Mutations in a minibinder against a GAT domain-containing protein

The target was a GAT domain-containing protein from Araneoidea, possibly a single domain of it: MDADKIKNKRKALKNSATKFVNNLDVSLDSETNVNHLEILYNQLIEKINSLKIADNELLNVIEAKDIEKEVDQAESYMENLISYKCKISQRIASLTPPVVPPVAYNSTNVPTSITQAAIQEPKPAIKLPKLTVNKFYGDHKN

The starting minibinder, and first parent sequence, was: SLPRRREVASDFSDTLDYLDAIVEKLKKKAKKEGDKKLVKKIDDIDDKIKDKLLKMYNRIMDNL

Predicted starting complex, target first:
């Protein structure tokens, strides 16, 4: 219930996440069931969120002598986990027939488009609402 | 697809914000110890990871 317990919980969560993404690495390119890929995506999100919580708990008890190691580890494993999150997203996209052309990046730049007059054609950030066209999200819930 | 692109963009933004919060807390502890060498090491690690994350973001968006 102290620093050692926090460190052990975090280590267990890191090991669980590592096992999960290693299994993804084996199976992701052969998986064709989009619904299964969505489940895997959500499971990875849960592991990332649990690790974020454990990282914040560790910060409350970390000693200065451990800071460099913990920065390196936290950033390295988060980079790795987000890379697999993106790999699943890419796999789902590749299995989903395109409904719109690849220019579907909307510039949902909130204020005005004129402020982009001196454009070198950067990739804009996307700030669109999620499109949940499944009308059954609503009522079969829970 | 559009929902996937929005999710990836949001995830990268959230991840960058999260890493910034971690780095700032740890740098504050290192500064409190007066360890300027450690602060520089933290900054170097952070710069390297953020560069990798931005390159990964751009590569993924080019392929979605």

All structures and mutation effects came from computation, not from experiment.

In trial 1, the binder with N63D was predicted to bind about as avidly as the parent sequence. At the end of its second helix, asparagine and aspartate both only grazed target Q90, so the added charge probably had little to act on. The mutation was not kept.

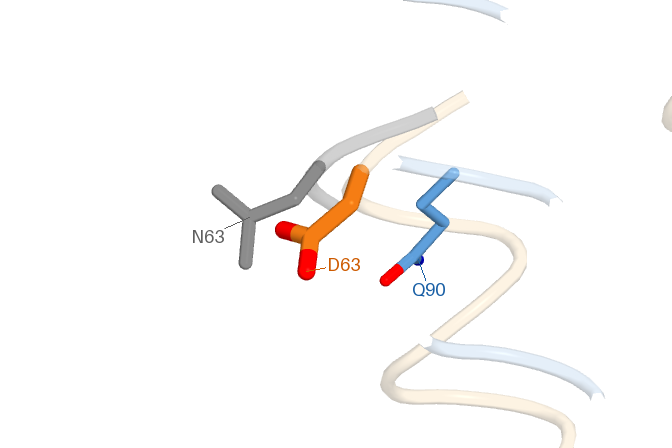
Binder N63D beside target Q90, with the old side chain in gray, the new one in orange and the target in blue. Here and below, any dashes link polar atoms that lie close in one sampled model; the text counts only contacts that most of the models share.

In the Y18L and L38K variant of trial 2, predicted recognition of the target was far poorer. Binder Y18, in the first helix, had packed against target K52, D55 and M78 and hydrogen bonded to D55. Binder L38, in the second, had rested on target I67 and E68. The variant could not be placed reliably, and this trial could not apportion the loss. Both mutations were dropped.

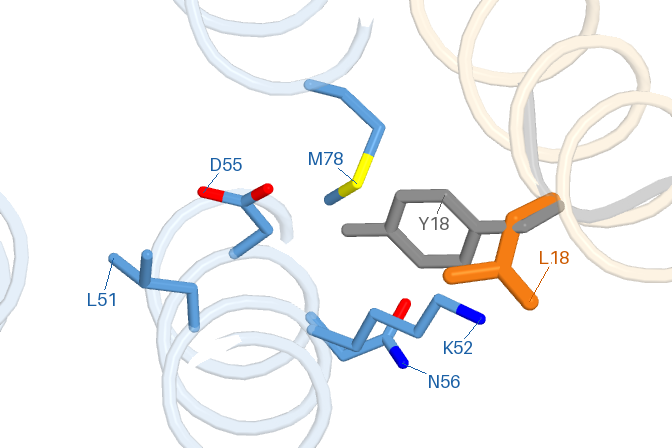
Binder Y18L, overlaid on the earlier pose, near target K52, D55 and M78.

The prediction in trial 3 was that Y18T alone greatly weakened binding, and it was discarded. No dependable binding arrangement emerged. Threonine retained a hydroxyl, but was probably too short to reach target D55 or to cover K52 and M78 as the tyrosine ring had.

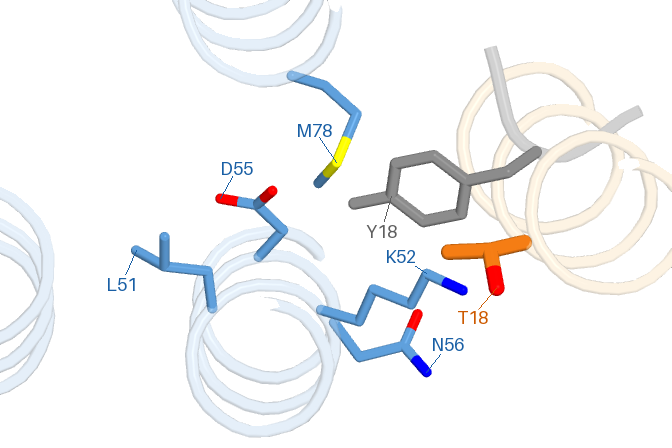
Binder Y18T with target L51, K52, D55, N56 and M78.

As far as predicted binding went, R4H in trial 4 was roughly neutral. Near the start of the binder's first helix, arginine had only brushed target S89 and I92, whereas histidine packed against S89 and Q90. The binder shifted, its E7 gaining a hydrogen bond to target S89 while its D11 lost one to target Y41. Gains and losses may have cancelled, and the parent sequence stayed.

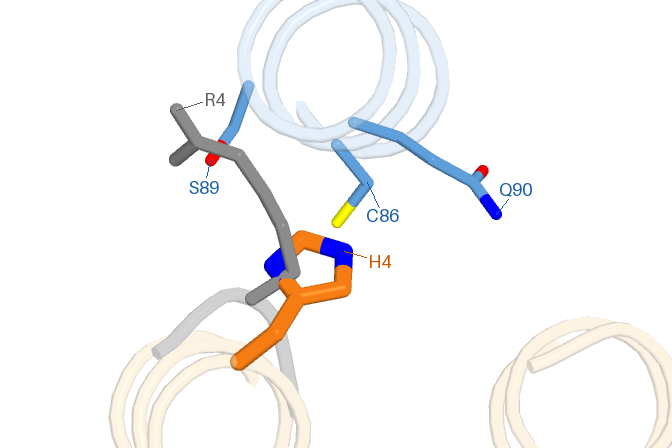
Binder R4H near target C86, S89 and Q90, with the old binder overlaid on the new pose.

With D62E in trial 5, computed affinity held. The aspartate, late in the binder's second helix, had formed a salt bridge with target K123, but the longer glutamate found no lasting partner. That bridge therefore seemed to contribute little. The mutation was not carried forward.

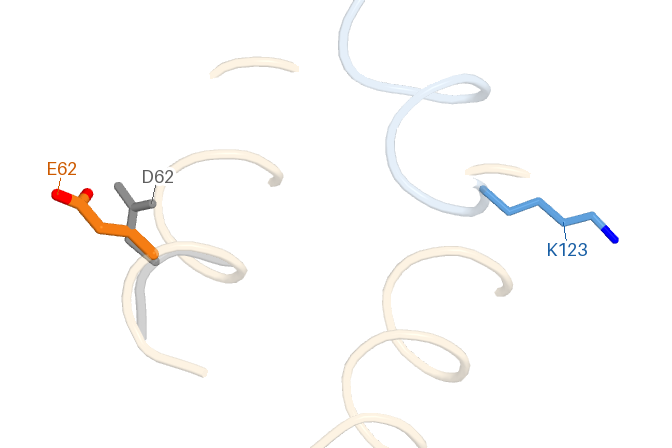
Binder D62E with target K123.

In trial 6, the D14Q and Y18Q substitutions sharply reduced predicted affinity, and neither was kept. The variant's position on the target was uncertain. Binder D14, in the first helix, had made no consistent contact, so the loss of the ring against target K52, D55 and M78 was the likelier cause, although D14Q was never tried alone.

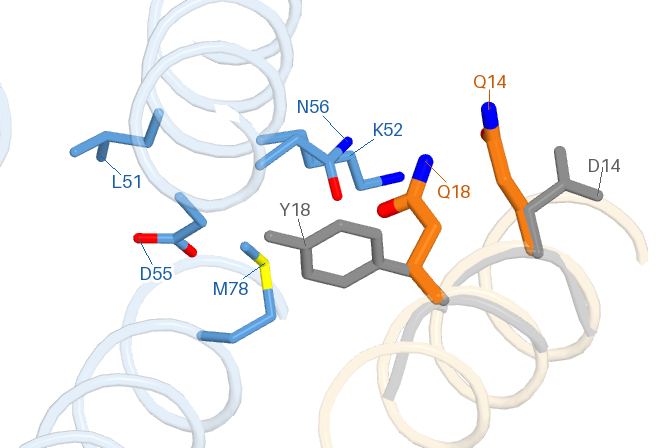
Binder Y18Q and D14Q, overlaid on the earlier pose, with target K52, D55 and M78.

The binder with R4Q, in trial 7, was expected to bind less avidly than the parent sequence, which was retained. Arginine had only skimmed target S89 and I92, and the glutamine variant gave no trustworthy model of the complex. The contacts did not explain why glutamine fared worse than histidine.

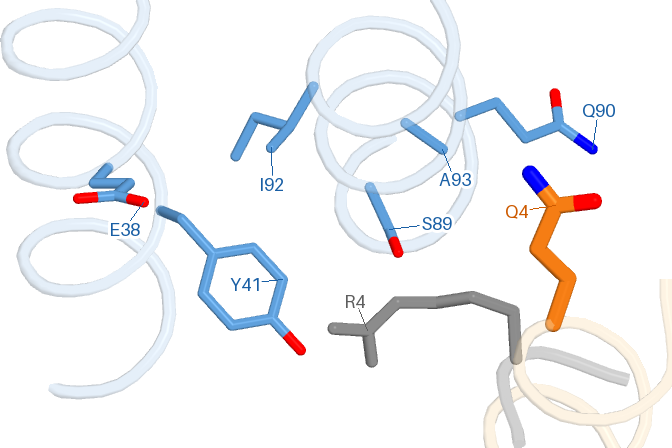
Binder R4Q with target residues including S89, Q90, I92 and A93.

In the K52R variant of trial 8, predicted recognition was better. At this site in the binder's second helix, both residues lay against target E79 and formed a salt bridge with it. Arginine's broad guanidinium group may have suited the carboxylate better, though the pose also shifted, bringing binder I49 onto target E79 and binder E7 onto target Y41. K52R entered the parent sequence.

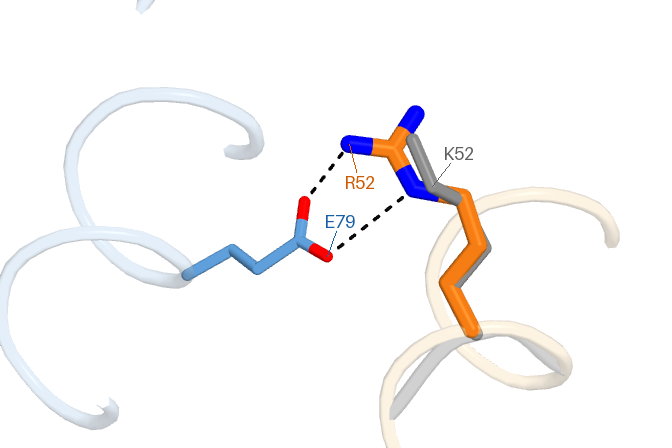
Binder K52R and target E79, with the old binder overlaid on the new pose.

Modelling in trial 9 suggested that I22L strengthened binding, and it was carried forward. Both side chains reached from the binder's first helix to target L59. New contacts appeared elsewhere, with binder F12 and L16 meeting target L128 and binder D17 meeting target K127. Leucine branches farther from the backbone and generally favors helices, which may have improved the fit.

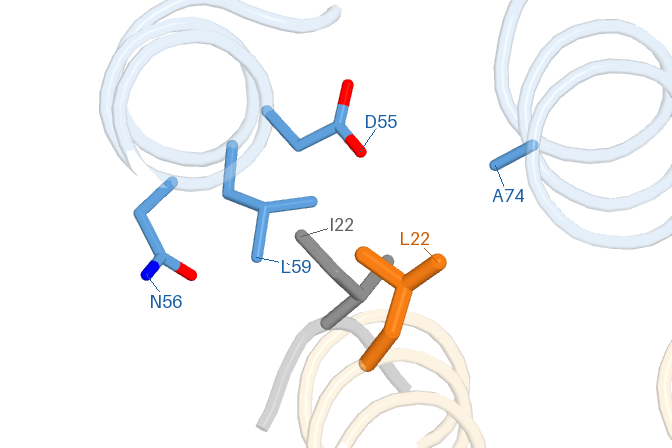
Binder I22L among target D55, N56, L59 and A74.

For predicted binding, D11T in trial 10 was beneficial. This first-helix aspartate had formed a salt bridge with target K85 and a hydrogen bond to target Y41. Threonine kept the packing against target I82 and K85 and hydrogen bonded to K85, while binder E7 took over the bond to Y41. A small, neutral side chain may have better suited this partly nonpolar patch. D11T joined the parent sequence.

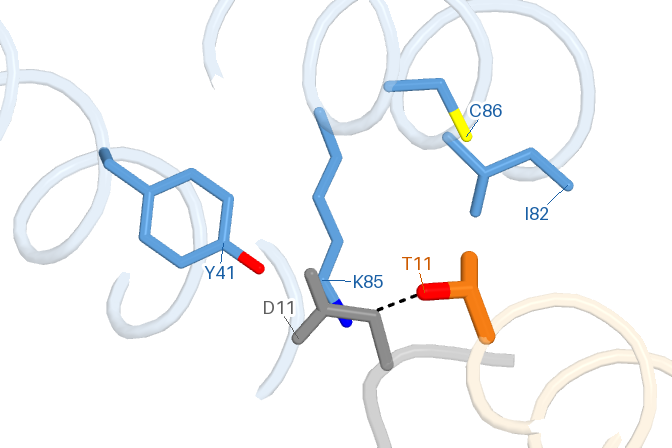
Binder D11T with target Y41, I82, K85 and C86.

After D17N in trial 11, predicted affinity stayed about level. By this stage binder D17, in the first helix, had no persistent contact with the target, and asparagine made none either. The charge there appeared dispensable, and the mutation was left out.

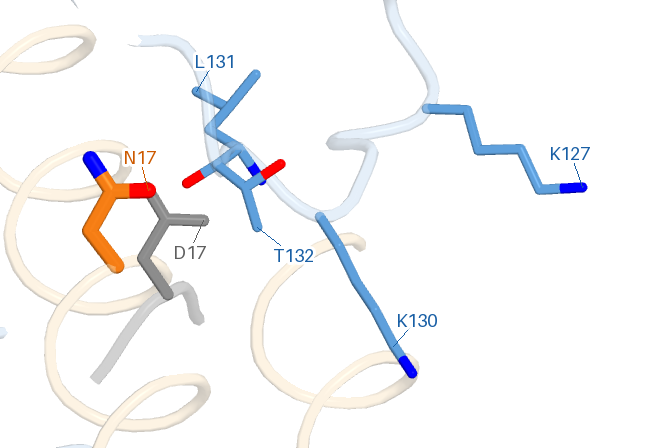
Binder D17N with target K127, K130, L131 and T132.

The K41A substitution in trial 12 was about neutral with respect to computed affinity, and was not adopted. In the binder's second helix, alanine still touched target E68 but gave up lysine's salt bridge to it. That ion pair apparently added little, as is common where water competes for the charges.

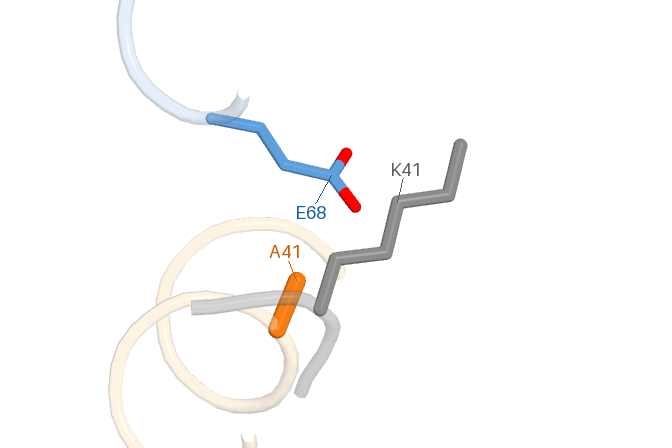
Binder K41A beside target E68.

In trial 13, the binder with R4M was expected to bind about as avidly as the parent sequence, which stayed unchanged. Arginine had by then settled against target A93, and methionine lay on target S89 and Q90 instead. Exchanging one small contact patch for another seemed to be an even trade.

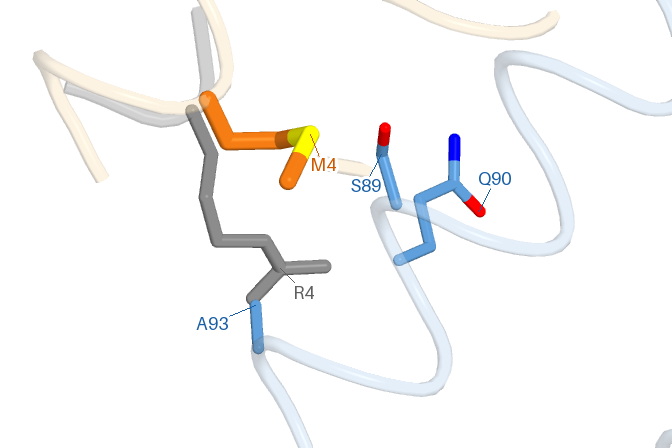
Binder R4M with target S89, Q90 and A93.

In the L38F variant of trial 14, modelled recognition was far poorer. The binder's leucine had fitted against target A64, I67 and E68, but phenylalanine kept only A64. Farther away, binder T15 and L19 lost target M78, and binder I49 lost target E79. The rigid ring was probably too bulky to let the helices seat properly, and L38 was retained.

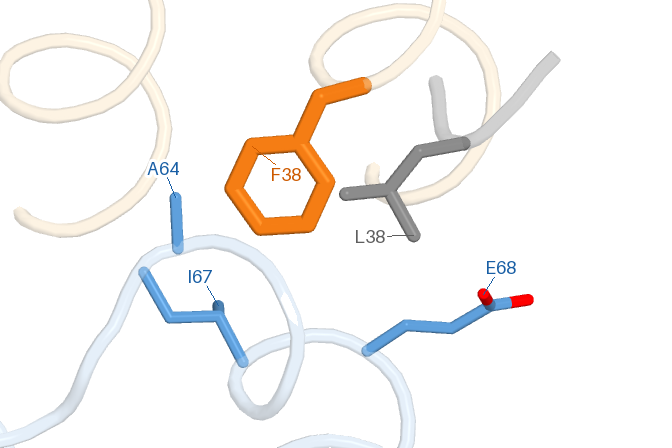
Binder L38F with target A64, I67 and E68.

The prediction in trial 15 was that Y18W greatly weakened binding, and it was rejected. Tryptophan still covered target K52, D55 and M78 and also reached A74, but the hydrogen bond to D55 disappeared, and binder T15 and L19 came off target M78. Together with the smaller replacements, this suggested that the site needed tyrosine's particular combination of ring size and hydroxyl position.

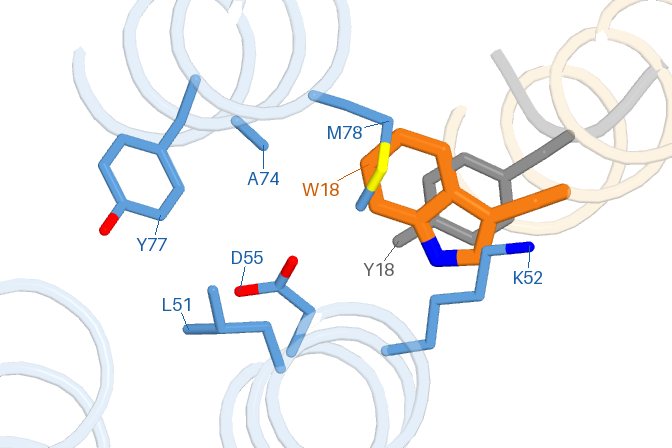
Binder Y18W among target residues including K52, D55, A74 and M78.

As far as computed binding went, I42V with D46Y in trial 16 was detrimental. Both lay in the binder's second helix. Valine scarcely reached target I67 and V71, where isoleucine had packed. Tyrosine removed a negative charge near target E75 but made no stable contact itself. Lost hydrophobic packing may have outweighed any relief of repulsion, though the effects were not separated. Neither was kept.

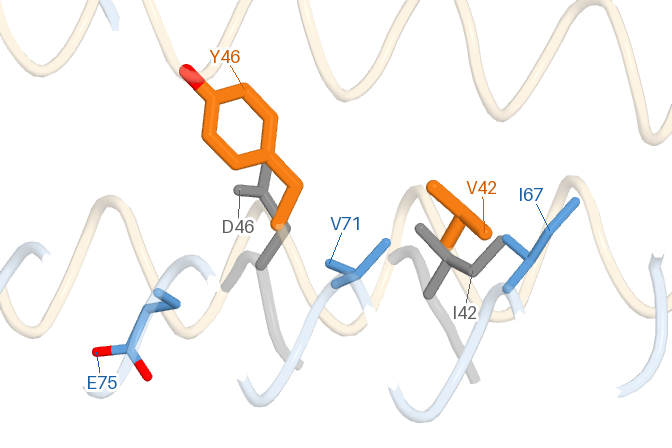
Binder I42V and D46Y with target I67, V71 and E75.

As a result of L16F and L26A in trial 17, predicted affinity increased. Yet both first-helix sites lost contact: phenylalanine gave up leucine's packing against target F136, and alanine only grazed target L59, I67 and V71, which leucine had covered along with I62. The pose shifted, with binder L22 reaching target D55 and binder K25 hydrogen bonding to target N60. A smaller residue at 26 may have let the helix resettle, but neither mutation could be credited alone. Both entered the parent sequence.

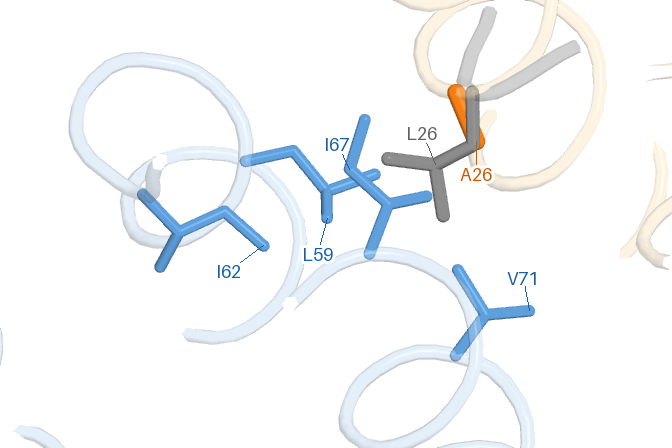
Binder L26A with target L59, I62, I67 and V71.

In trial 18, the R4L and D17K substitutions were together about neutral for predicted affinity. Leucine lost arginine's hydrogen bond to target S89 while packing against S89, Q90 and A93, and lysine reached target Y137. The extra packing may only have offset the lost bond, and the pair was not retained.

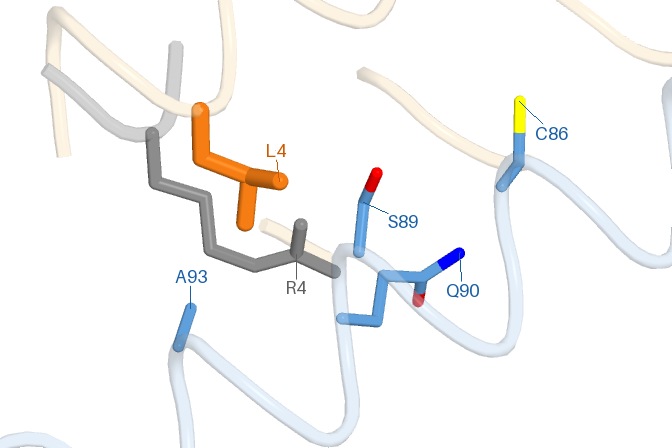
Binder R4L with target C86, S89, Q90 and A93.

The binder with A26I and R52H, in trial 19, was predicted to bind far less avidly than the parent sequence. Isoleucine restored packing against target L59, I67 and V71, while histidine exchanged the salt bridge with target E79 for a hydrogen bond to target E75. The lost charge pair, renewed bulk at 26, or both could have been responsible. Both mutations were dropped.

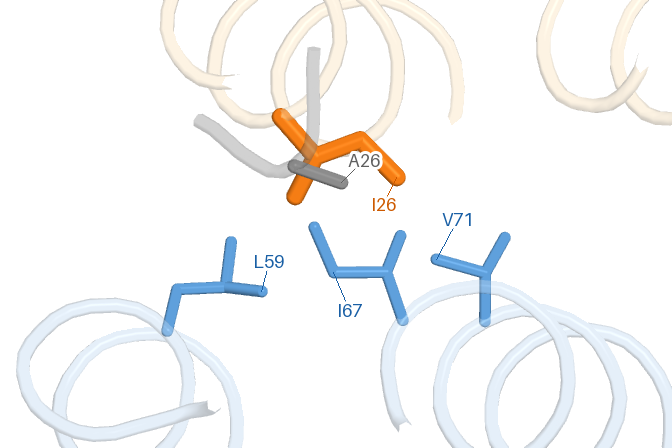
Binder A26I with target L59, I67 and V71.

The best design overall carried D11T, L16F, I22L, L26A and K52R, and was predicted to bind far better than the starting minibinder: SLPRRREVASTFSDTFDYLDALVEKAKKKAKKEGDKKLVKKIDDIDDKIKDRLLKMYNRIMDNL

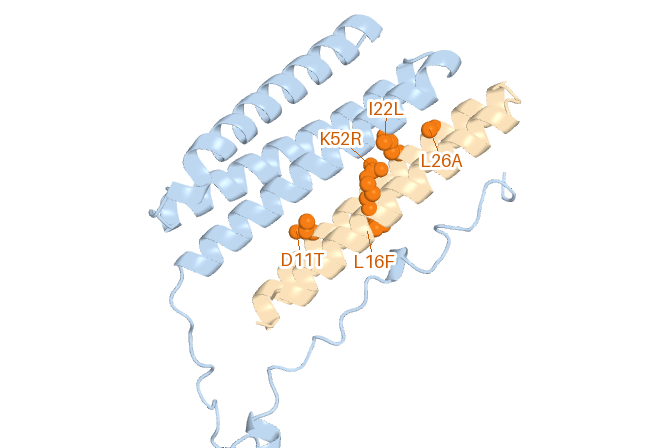
The final complex, with the target in pale blue, the binder in pale orange and side chains that differ from the start as orange spheres.

On the binder's first helix, the predictions most clearly favored tyrosine at 18, covering target K52 and M78 and hydrogen bonding to D55. They also favored leucine at 22 against target L59, and threonine at 11 against target I82 and K85. Alanine at 26 was supported only together with phenylalanine at 16. On the second helix, they favored arginine at 52 opposite target E79, and aliphatic side chains beside target I67: leucine at 38 and, less certainly, isoleucine at 42.

The changes tried at binder positions 4, 17, 41, 62 and 63 offered no predicted gain, and the salt bridges to target E68 and K123 appeared expendable. The predictions argued against replacing binder Y18 with either smaller or larger residues, against phenylalanine at 38 or glutamine at 4, and against pairing I42V with D46Y or A26I with R52H.